# Changing a minibinder against a HEPN domain-containing protein

The target is a HEPN domain-containing protein.

Target sequence: MNDDYVKKWIMKAINDINISKHELVQPESEMVTDAICFHCQQSVEKFLKAYLVLKNIDIGKTHNLEFLLELCKKQDLDFGKIDVGNLSFYAVAVRYPDEFYMPSVQEAKECFKIASAVRDFVLRKLELDRDI

Starting binder sequence: NSSSGAGALSPQQAEILKKARARFPEAVLQDDPEVALDMLAMILSLIKDQDPKLYAILNKKMWEMEIKRNQ

Computed backbone of the complex, before any changes:
Amino acid sequence: MNDDYVKKWIMKAINDINISKHELVQPESEMVTDAICFHCQQSVEKFLKAYLVLKNIDIGKTHNLEFLLELCKKQDLDFGKIDVGNLSFYAVAVRYPDEFYMPSVQEAKECFKIASAVRDFVLRKLELDRDI
Amino acid sequence: NSSSGAGALSPQQAEILKKARARFPEAVLQDDPEVALDMLAMILSLIKDQDPKLYAILNKKMWEMEIKRNQ
């Protein structure tokens, strides 16, 4: 059941970006900027995976956004409009304490802008495929 | 510090790049592709605007490793 499985990926992707959205309303002195960026990366990863699952493409276990995006481009060149920025850097830094990096508030806002753009793009693609 | 433009890394970013560059070959030698690919992702993110030629070389390596891992 690809449709149900795609919906599960989308739900998890939305949960991730919503966590970032909720943290972004905190006072800047209390804002956990690395968590915002991490969840933005997780959201983008899951949105791209949701698209690939819809296309019956084996996504393996990769977390690499550039690899996932290239797979998406092979299906639809419109994905060439997507720029994932530095999201991979933030996600790796969170997993490796020795590479600790605390993003600025502005960096966190940029991560959220990127994740929001990917969310809107992928949801539009999924709606078009269903509404034909 | 004053930013010298889009091409300058902060001291913290430069230190992270140095550590990632050291860890990448170690992860390859230990046959740990997940850590190796994580280090490549970090390196690529930090050098994209700094060294486009090295970026292209390492990006190709990342692709080769991802394809191999997913077979």

All structures and binding effects described here are computed rather than measured, so they may be mistaken.

## Contacts along the binder's three helices

The first mutant changes L to T at position 46, in binder helix 2, where leucine rests against the target's F89. Predicted binding is reduced, and the starting design remains the baseline. The mutant cannot be placed reliably on the target, perhaps because this version of the binder depends on leucine's larger hydrophobic surface.

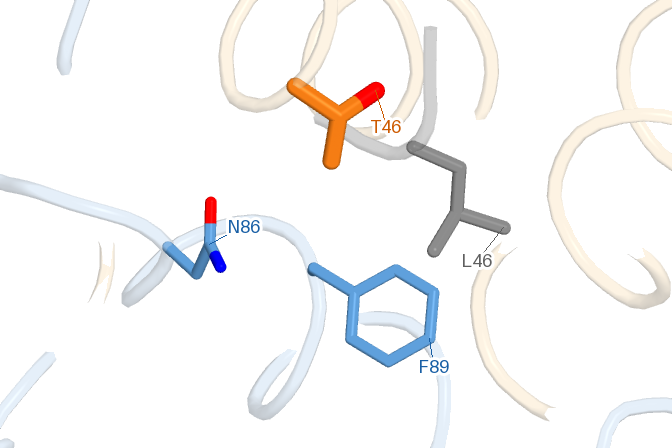
L to T at position 46 near target N86 and F89, with the old side chain gray, the new one orange and target residues blue. In every panel, a dashed line is a polar contact in that particular model; the text counts only contacts that most of the models share.

In helix 3, R to N at position 69 replaces an arginine that only grazes target K61, T62 and H63. Predicted binding is essentially unchanged, and the baseline keeps arginine. Asparagine just brushes K61, suggesting that this position contributes little.

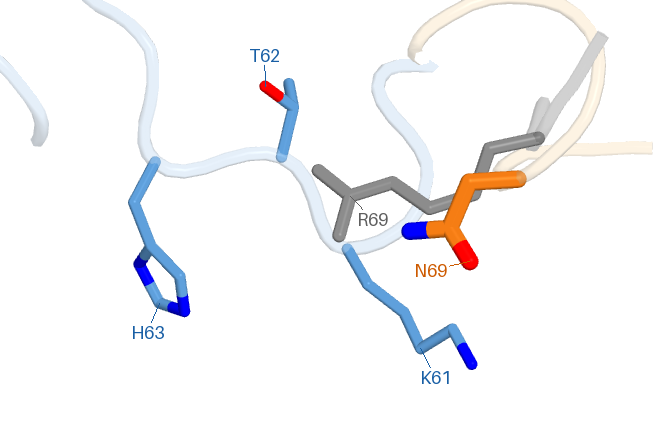
R to N at position 69, with target K61, T62 and H63.

Next comes A to P at position 20, a helix 1 site with no stable target contact. The predicted effect is negative. No dependable bound arrangement emerges, possibly because proline, which lacks a backbone hydrogen-bond donor, distorts the helix.

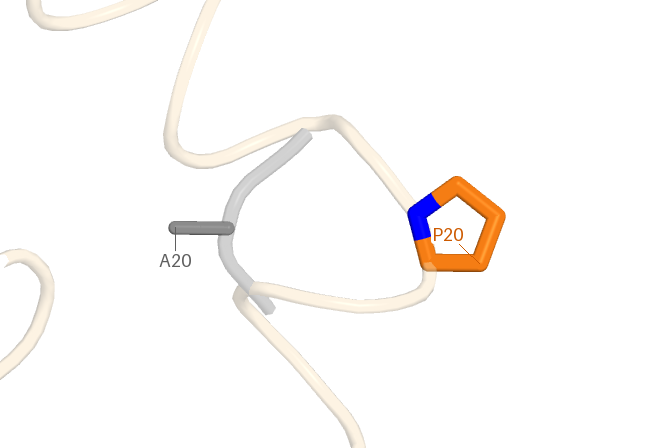
A to P at position 20, with the mutant overlaid on the earlier design's pose and no target residue near enough to draw.

Changing N to F at position 59 alters a helix 3 residue that also lacks a lasting contact. This mutant is a better predicted binder and becomes the baseline. The ring lies against target E66 and E70, probably covering the nonpolar stems that even charged side chains offer.

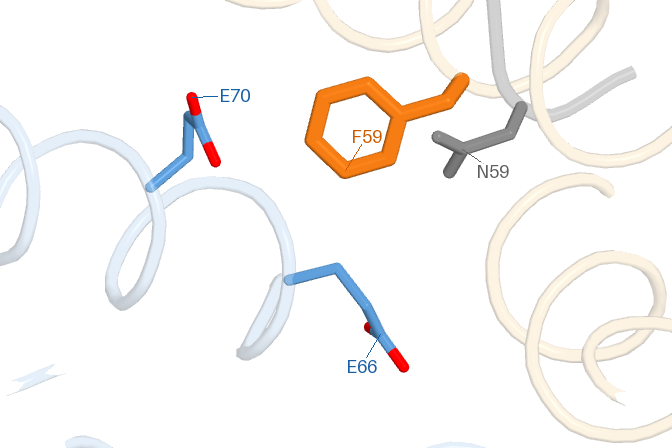
N to F at position 59, with target E66 and E70.

## The target surface from V92 to E99

In helix 2, D to W at position 38 replaces an aspartate that touches target V92 and Y96, hydrogen-bonds to Y96 and forms a salt bridge with R95. Predicted binding is sharply reduced. Tryptophan touches the same residues and H63, but makes neither polar bond. Elsewhere, binder R69 gains a hydrogen bond to the target's K61 backbone, while binder I16 and M42 leave target E99 and binder S45 leaves F89. Bulk seems a poor substitute for matched charge and hydrogen bonding.

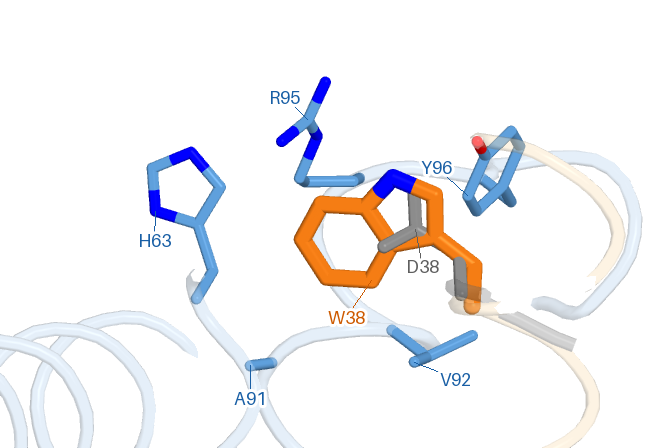
D to W at position 38, with target H63, V92, R95 and Y96.

The binder's R23, in helix 1, forms a salt bridge with target E99. Changing R to L at position 23 gives a poorer predicted binder. Leucine finds no steady partner, binder I16 and M42 again lose E99, and binder S45 shifts from target F89 to N86. The missing charge pair is the likely cause.

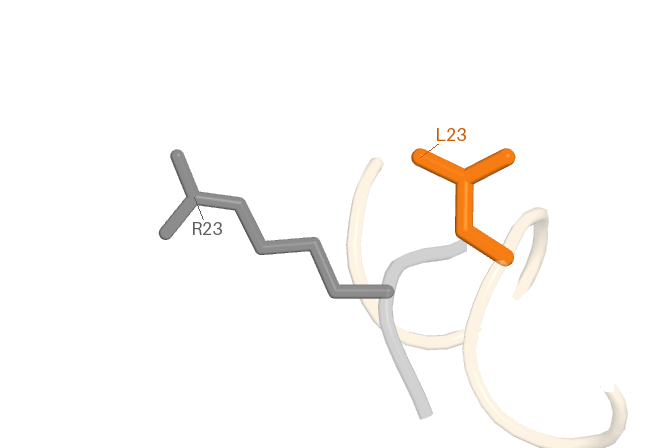
R to L at position 23, with the old binder overlaid on the new pose and no target residue near enough to draw.

Another mutant replaces the same salt-bridging arginine, with R to H at position 23. Predicted binding is reduced here too. Histidine holds no target contact, and binder I16, M42 and S45 lose the same contacts as with leucine. Though polar, histidine is probably too short and too seldom charged to stand in for arginine.

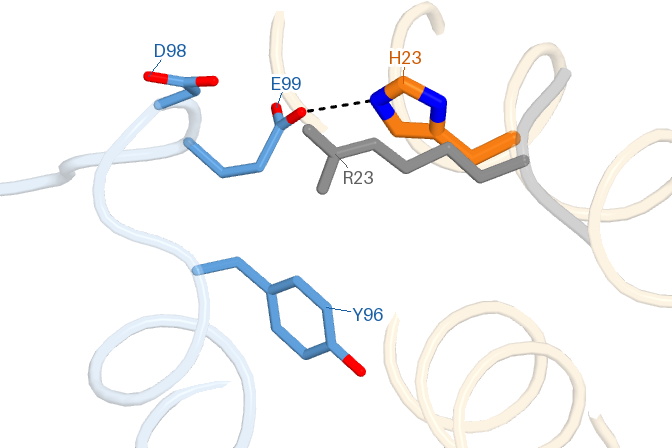
R to H at position 23, with target Y96, D98 and E99.

## Helix 3 and the patch around target F67

The binder's own E66 hydrogen-bonds to target T62 and leans on F67. With E to K at position 66, the predicted effect is strongly negative. The complex is too uncertain to assign contacts, but a positive charge may be unwelcome near the target's K61.

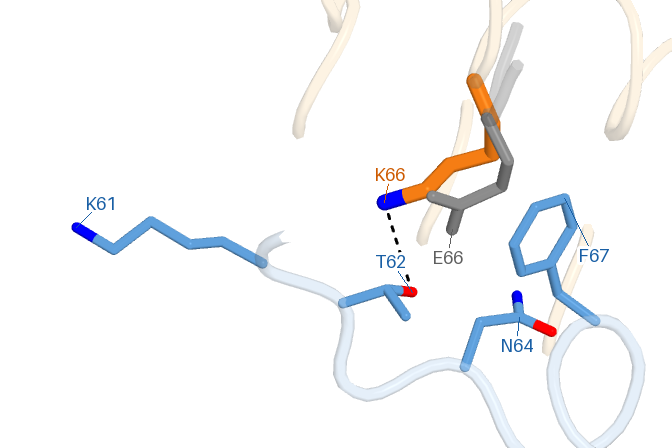
E to K at position 66, with target K61, T62, N64 and F67.

A helical turn away, W to K at position 63 replaces a ring system spread across target F67, E70, L71 and K74. The result is a poorer predicted binder. Lysine retains only F67, which suggests that a thin, flexible chain cannot cover this patch as a broad ring does.

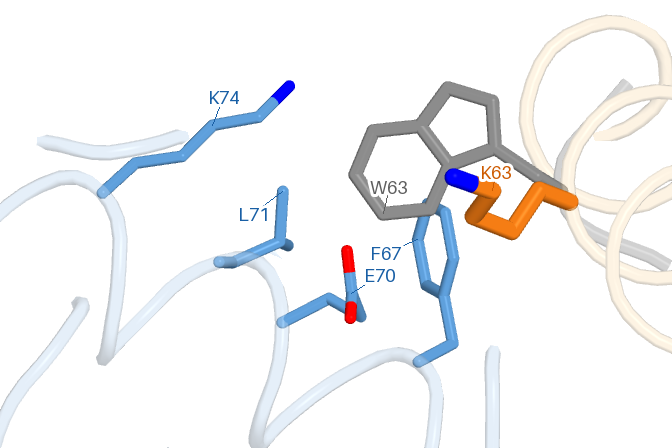
W to K at position 63, with target F67, E70, L71 and K74.

The change of M to A at position 62 shortens a side chain that nestles against target N64, E66 and F67. Predicted binding is reduced. Alanine reaches none of them steadily, and binder I67 also loses F67. Binder K48 gains a salt bridge to target E66 and binder F59 now meets F67, but these apparently do not make up for methionine's packing.

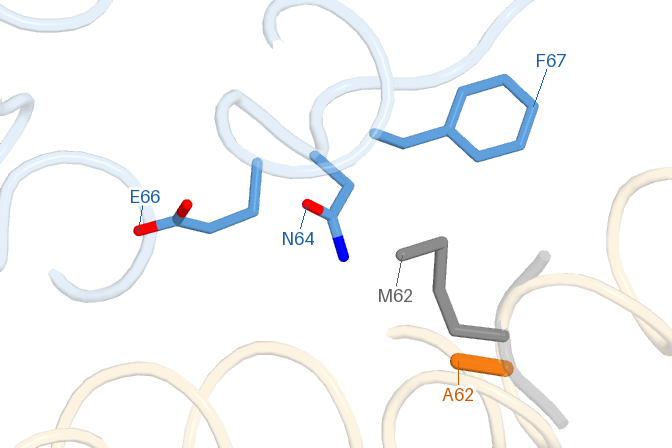
M to A at position 62, with target N64, E66 and F67.

## Around target F89, Y101 and F67

One mutant combines I to V at position 16, R to E at position 23 and Y to R at position 55. In the baseline, I16 of helix 1 sits against target F89, E99 and Y101, R23 pairs with E99, and Y55 of helix 3 skims target E66. Predicted binding is greatly reduced. Valine only grazes F89, and the other new residues have no stable contacts. Binder S10 gains packing and a hydrogen bond with target Y101, while binder S45 loses F89. Lost packing and repulsion between binder E23 and target E99 are both plausible, but their effects cannot be separated.

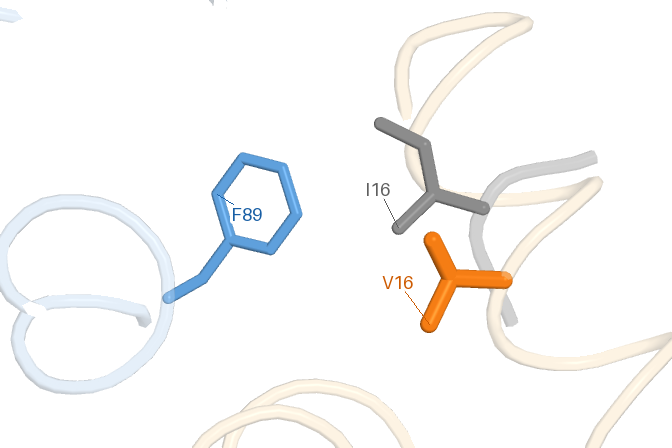
I to V at position 16 beside target F89, with the old binder overlaid on the new pose.

Back in helix 3, W to Y at position 63 exchanges the ring that covers target F67, E70, L71 and K74. Predicted binding is about the same, so tryptophan stays. Tyrosine keeps all but L71, and the contrast with lysine suggests that an aromatic face is what matters.

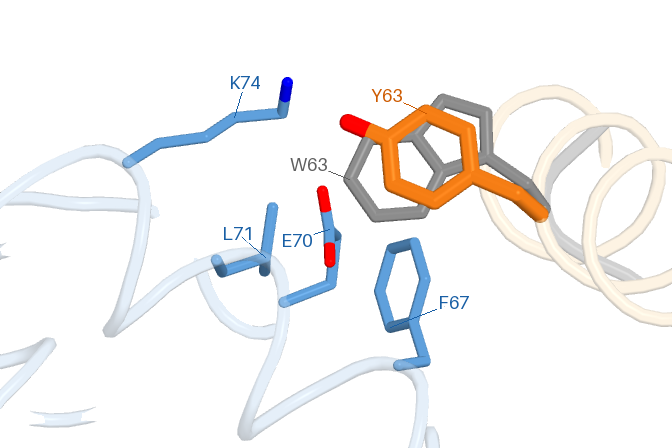
W to Y at position 63, with target F67, E70, L71 and K74.

In helix 1, Q to K at position 13 replaces a glutamine lying against target F89 and Y101. Predicted binding is improved, and the change joins the baseline. Lysine preserves both contacts and adds a salt bridge to target E107, the likely source of the gain.

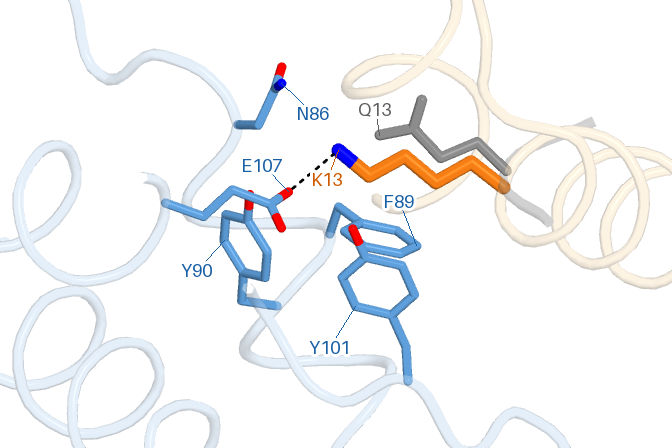
Q to K at position 13, with target F89, Y90, Y101 and E107.

The next mutant carries K to Q at position 13, K to F at position 48 and N to E at position 70. Beforehand, K13 contacts target F89, Y101 and E107, the loop residue K48 forms a salt bridge with target D83, and N70 in helix 3 lightly touches target I59 and K61. This is a much poorer predicted binder. It has no reliable placement, so contacts cannot explain the result. Earlier baselines accommodate Q13, so the other changes probably contribute.

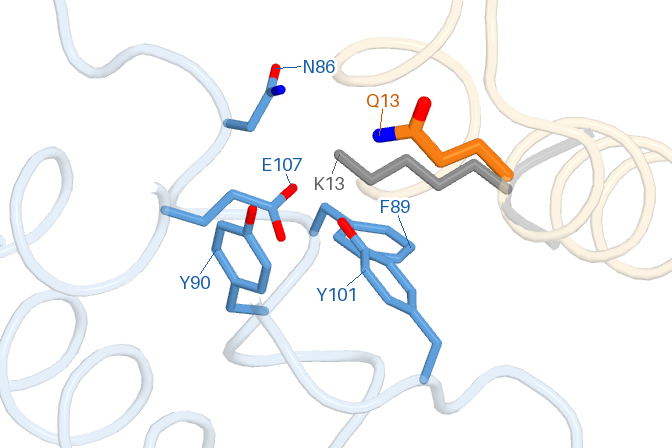
K to Q at position 13, with target F89, Y90, Y101 and E107.

## The target loops at E99 and T62, and their surroundings

Here K to P at position 19 comes with Y to H at position 55 and R to E at position 69. The old lysine, in helix 1, rests on target E99, while the tyrosine brushes target E66 and the arginine brushes K61 and T62. The predicted effect is negative. Proline still touches E99, histidine hydrogen-bonds to target E66, and glutamate has no steady partner. The contacts offer little explanation, though proline may strain the helix.

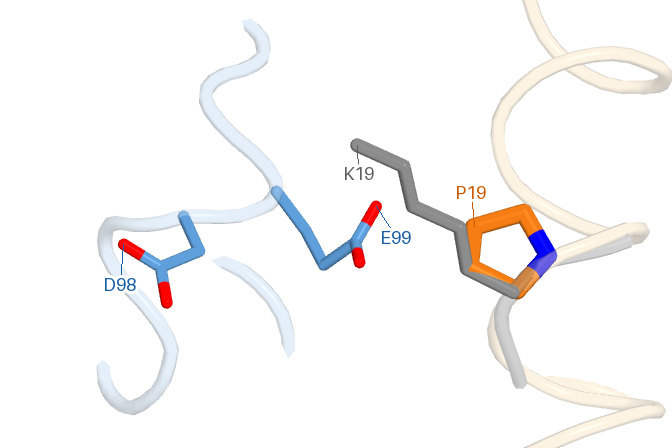
K to P at position 19, with target D98 and E99.

Another combination joins L to T at position 46, L to G at position 54 and E to Q at position 66. Binder L46 lies against target F89, L54 in helix 3 has no lasting target contact, and binder E66 hydrogen-bonds to T62 and touches F67. Predicted binding is improved, and all three changes enter the baseline. Threonine keeps F89, glycine makes no steady contact, and glutamine rests against T62 and F67 without the hydrogen bond. Binder S45 moves from target F89 to N86. The contacts reveal no clear cause, and no single change can take the credit. Threonine alone reduces predicted binding in the starting design, so either its effect depends on context or its companions outweigh it.

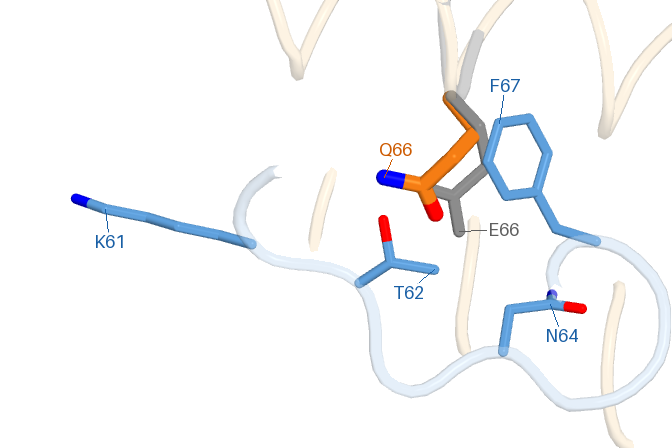
E to Q at position 66, with target K61, T62, N64 and F67.

The change of Q to I at position 66 replaces the glutamine now lying against target T62 and F67. Predicted binding is reduced by a wide margin. Isoleucine keeps F67 but trades T62 for N64. Binder R23 also loses a salt bridge to target D98, and the backbone of binder S45 loses a hydrogen bond to N86. A branched, nonpolar side chain may fit poorly beside T62 and shift the whole binder.

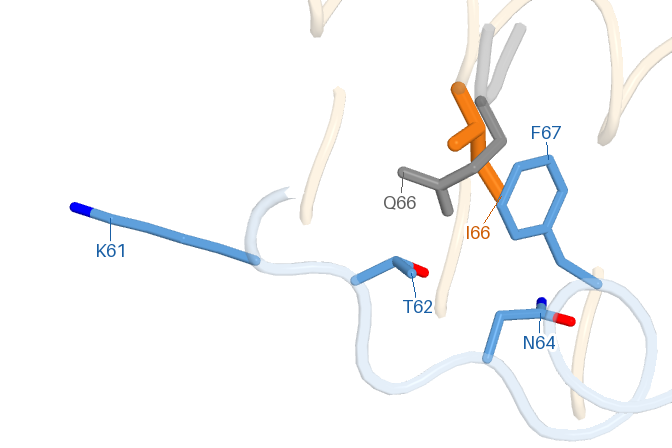
Q to I at position 66, with target K61, T62, N64 and F67.

## The whole interface

The best design is a far better predicted binder than the start, with a confidently modelled interface. It carries Q to K at position 13, L to T at position 46, L to G at position 54, N to F at position 59 and E to Q at position 66.

Final binder sequence: NSSSGAGALSPQKAEILKKARARFPEAVLQDDPEVALDMLAMILSTIKDQDPKGYAILFKKMWEMQIKRNQ

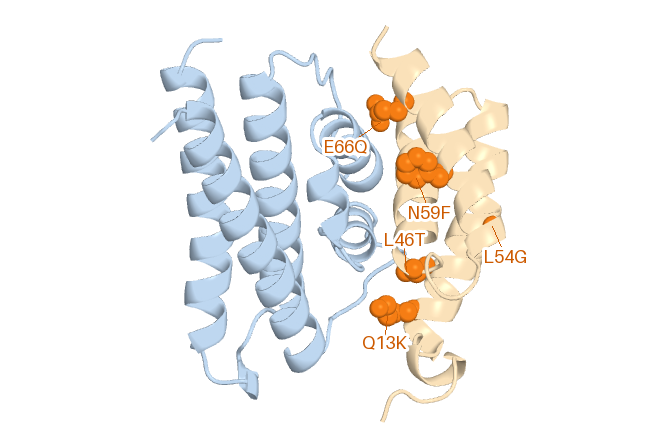
The final complex, with the target pale blue, the binder pale orange and side chains that differ from the start as orange spheres.

The predictions favor complementary charges: lysine at binder position 13 for target E107, arginine at 23 for D98 and E99, and aspartate at 38 for R95. Around target F67 and E70, they favor broad packing, with phenylalanine at binder position 59, methionine at 62 and an aromatic ring at 63. Position 66 does best with glutamine or glutamate beside target T62. Binder I16, M42 and T46 cover target F89 in the model, although their ideal side chains remain unsettled.

The predictions argue against proline within helix 1, leucine or histidine at 23, tryptophan at 38, alanine at 62, lysine at 63, and lysine or isoleucine at 66.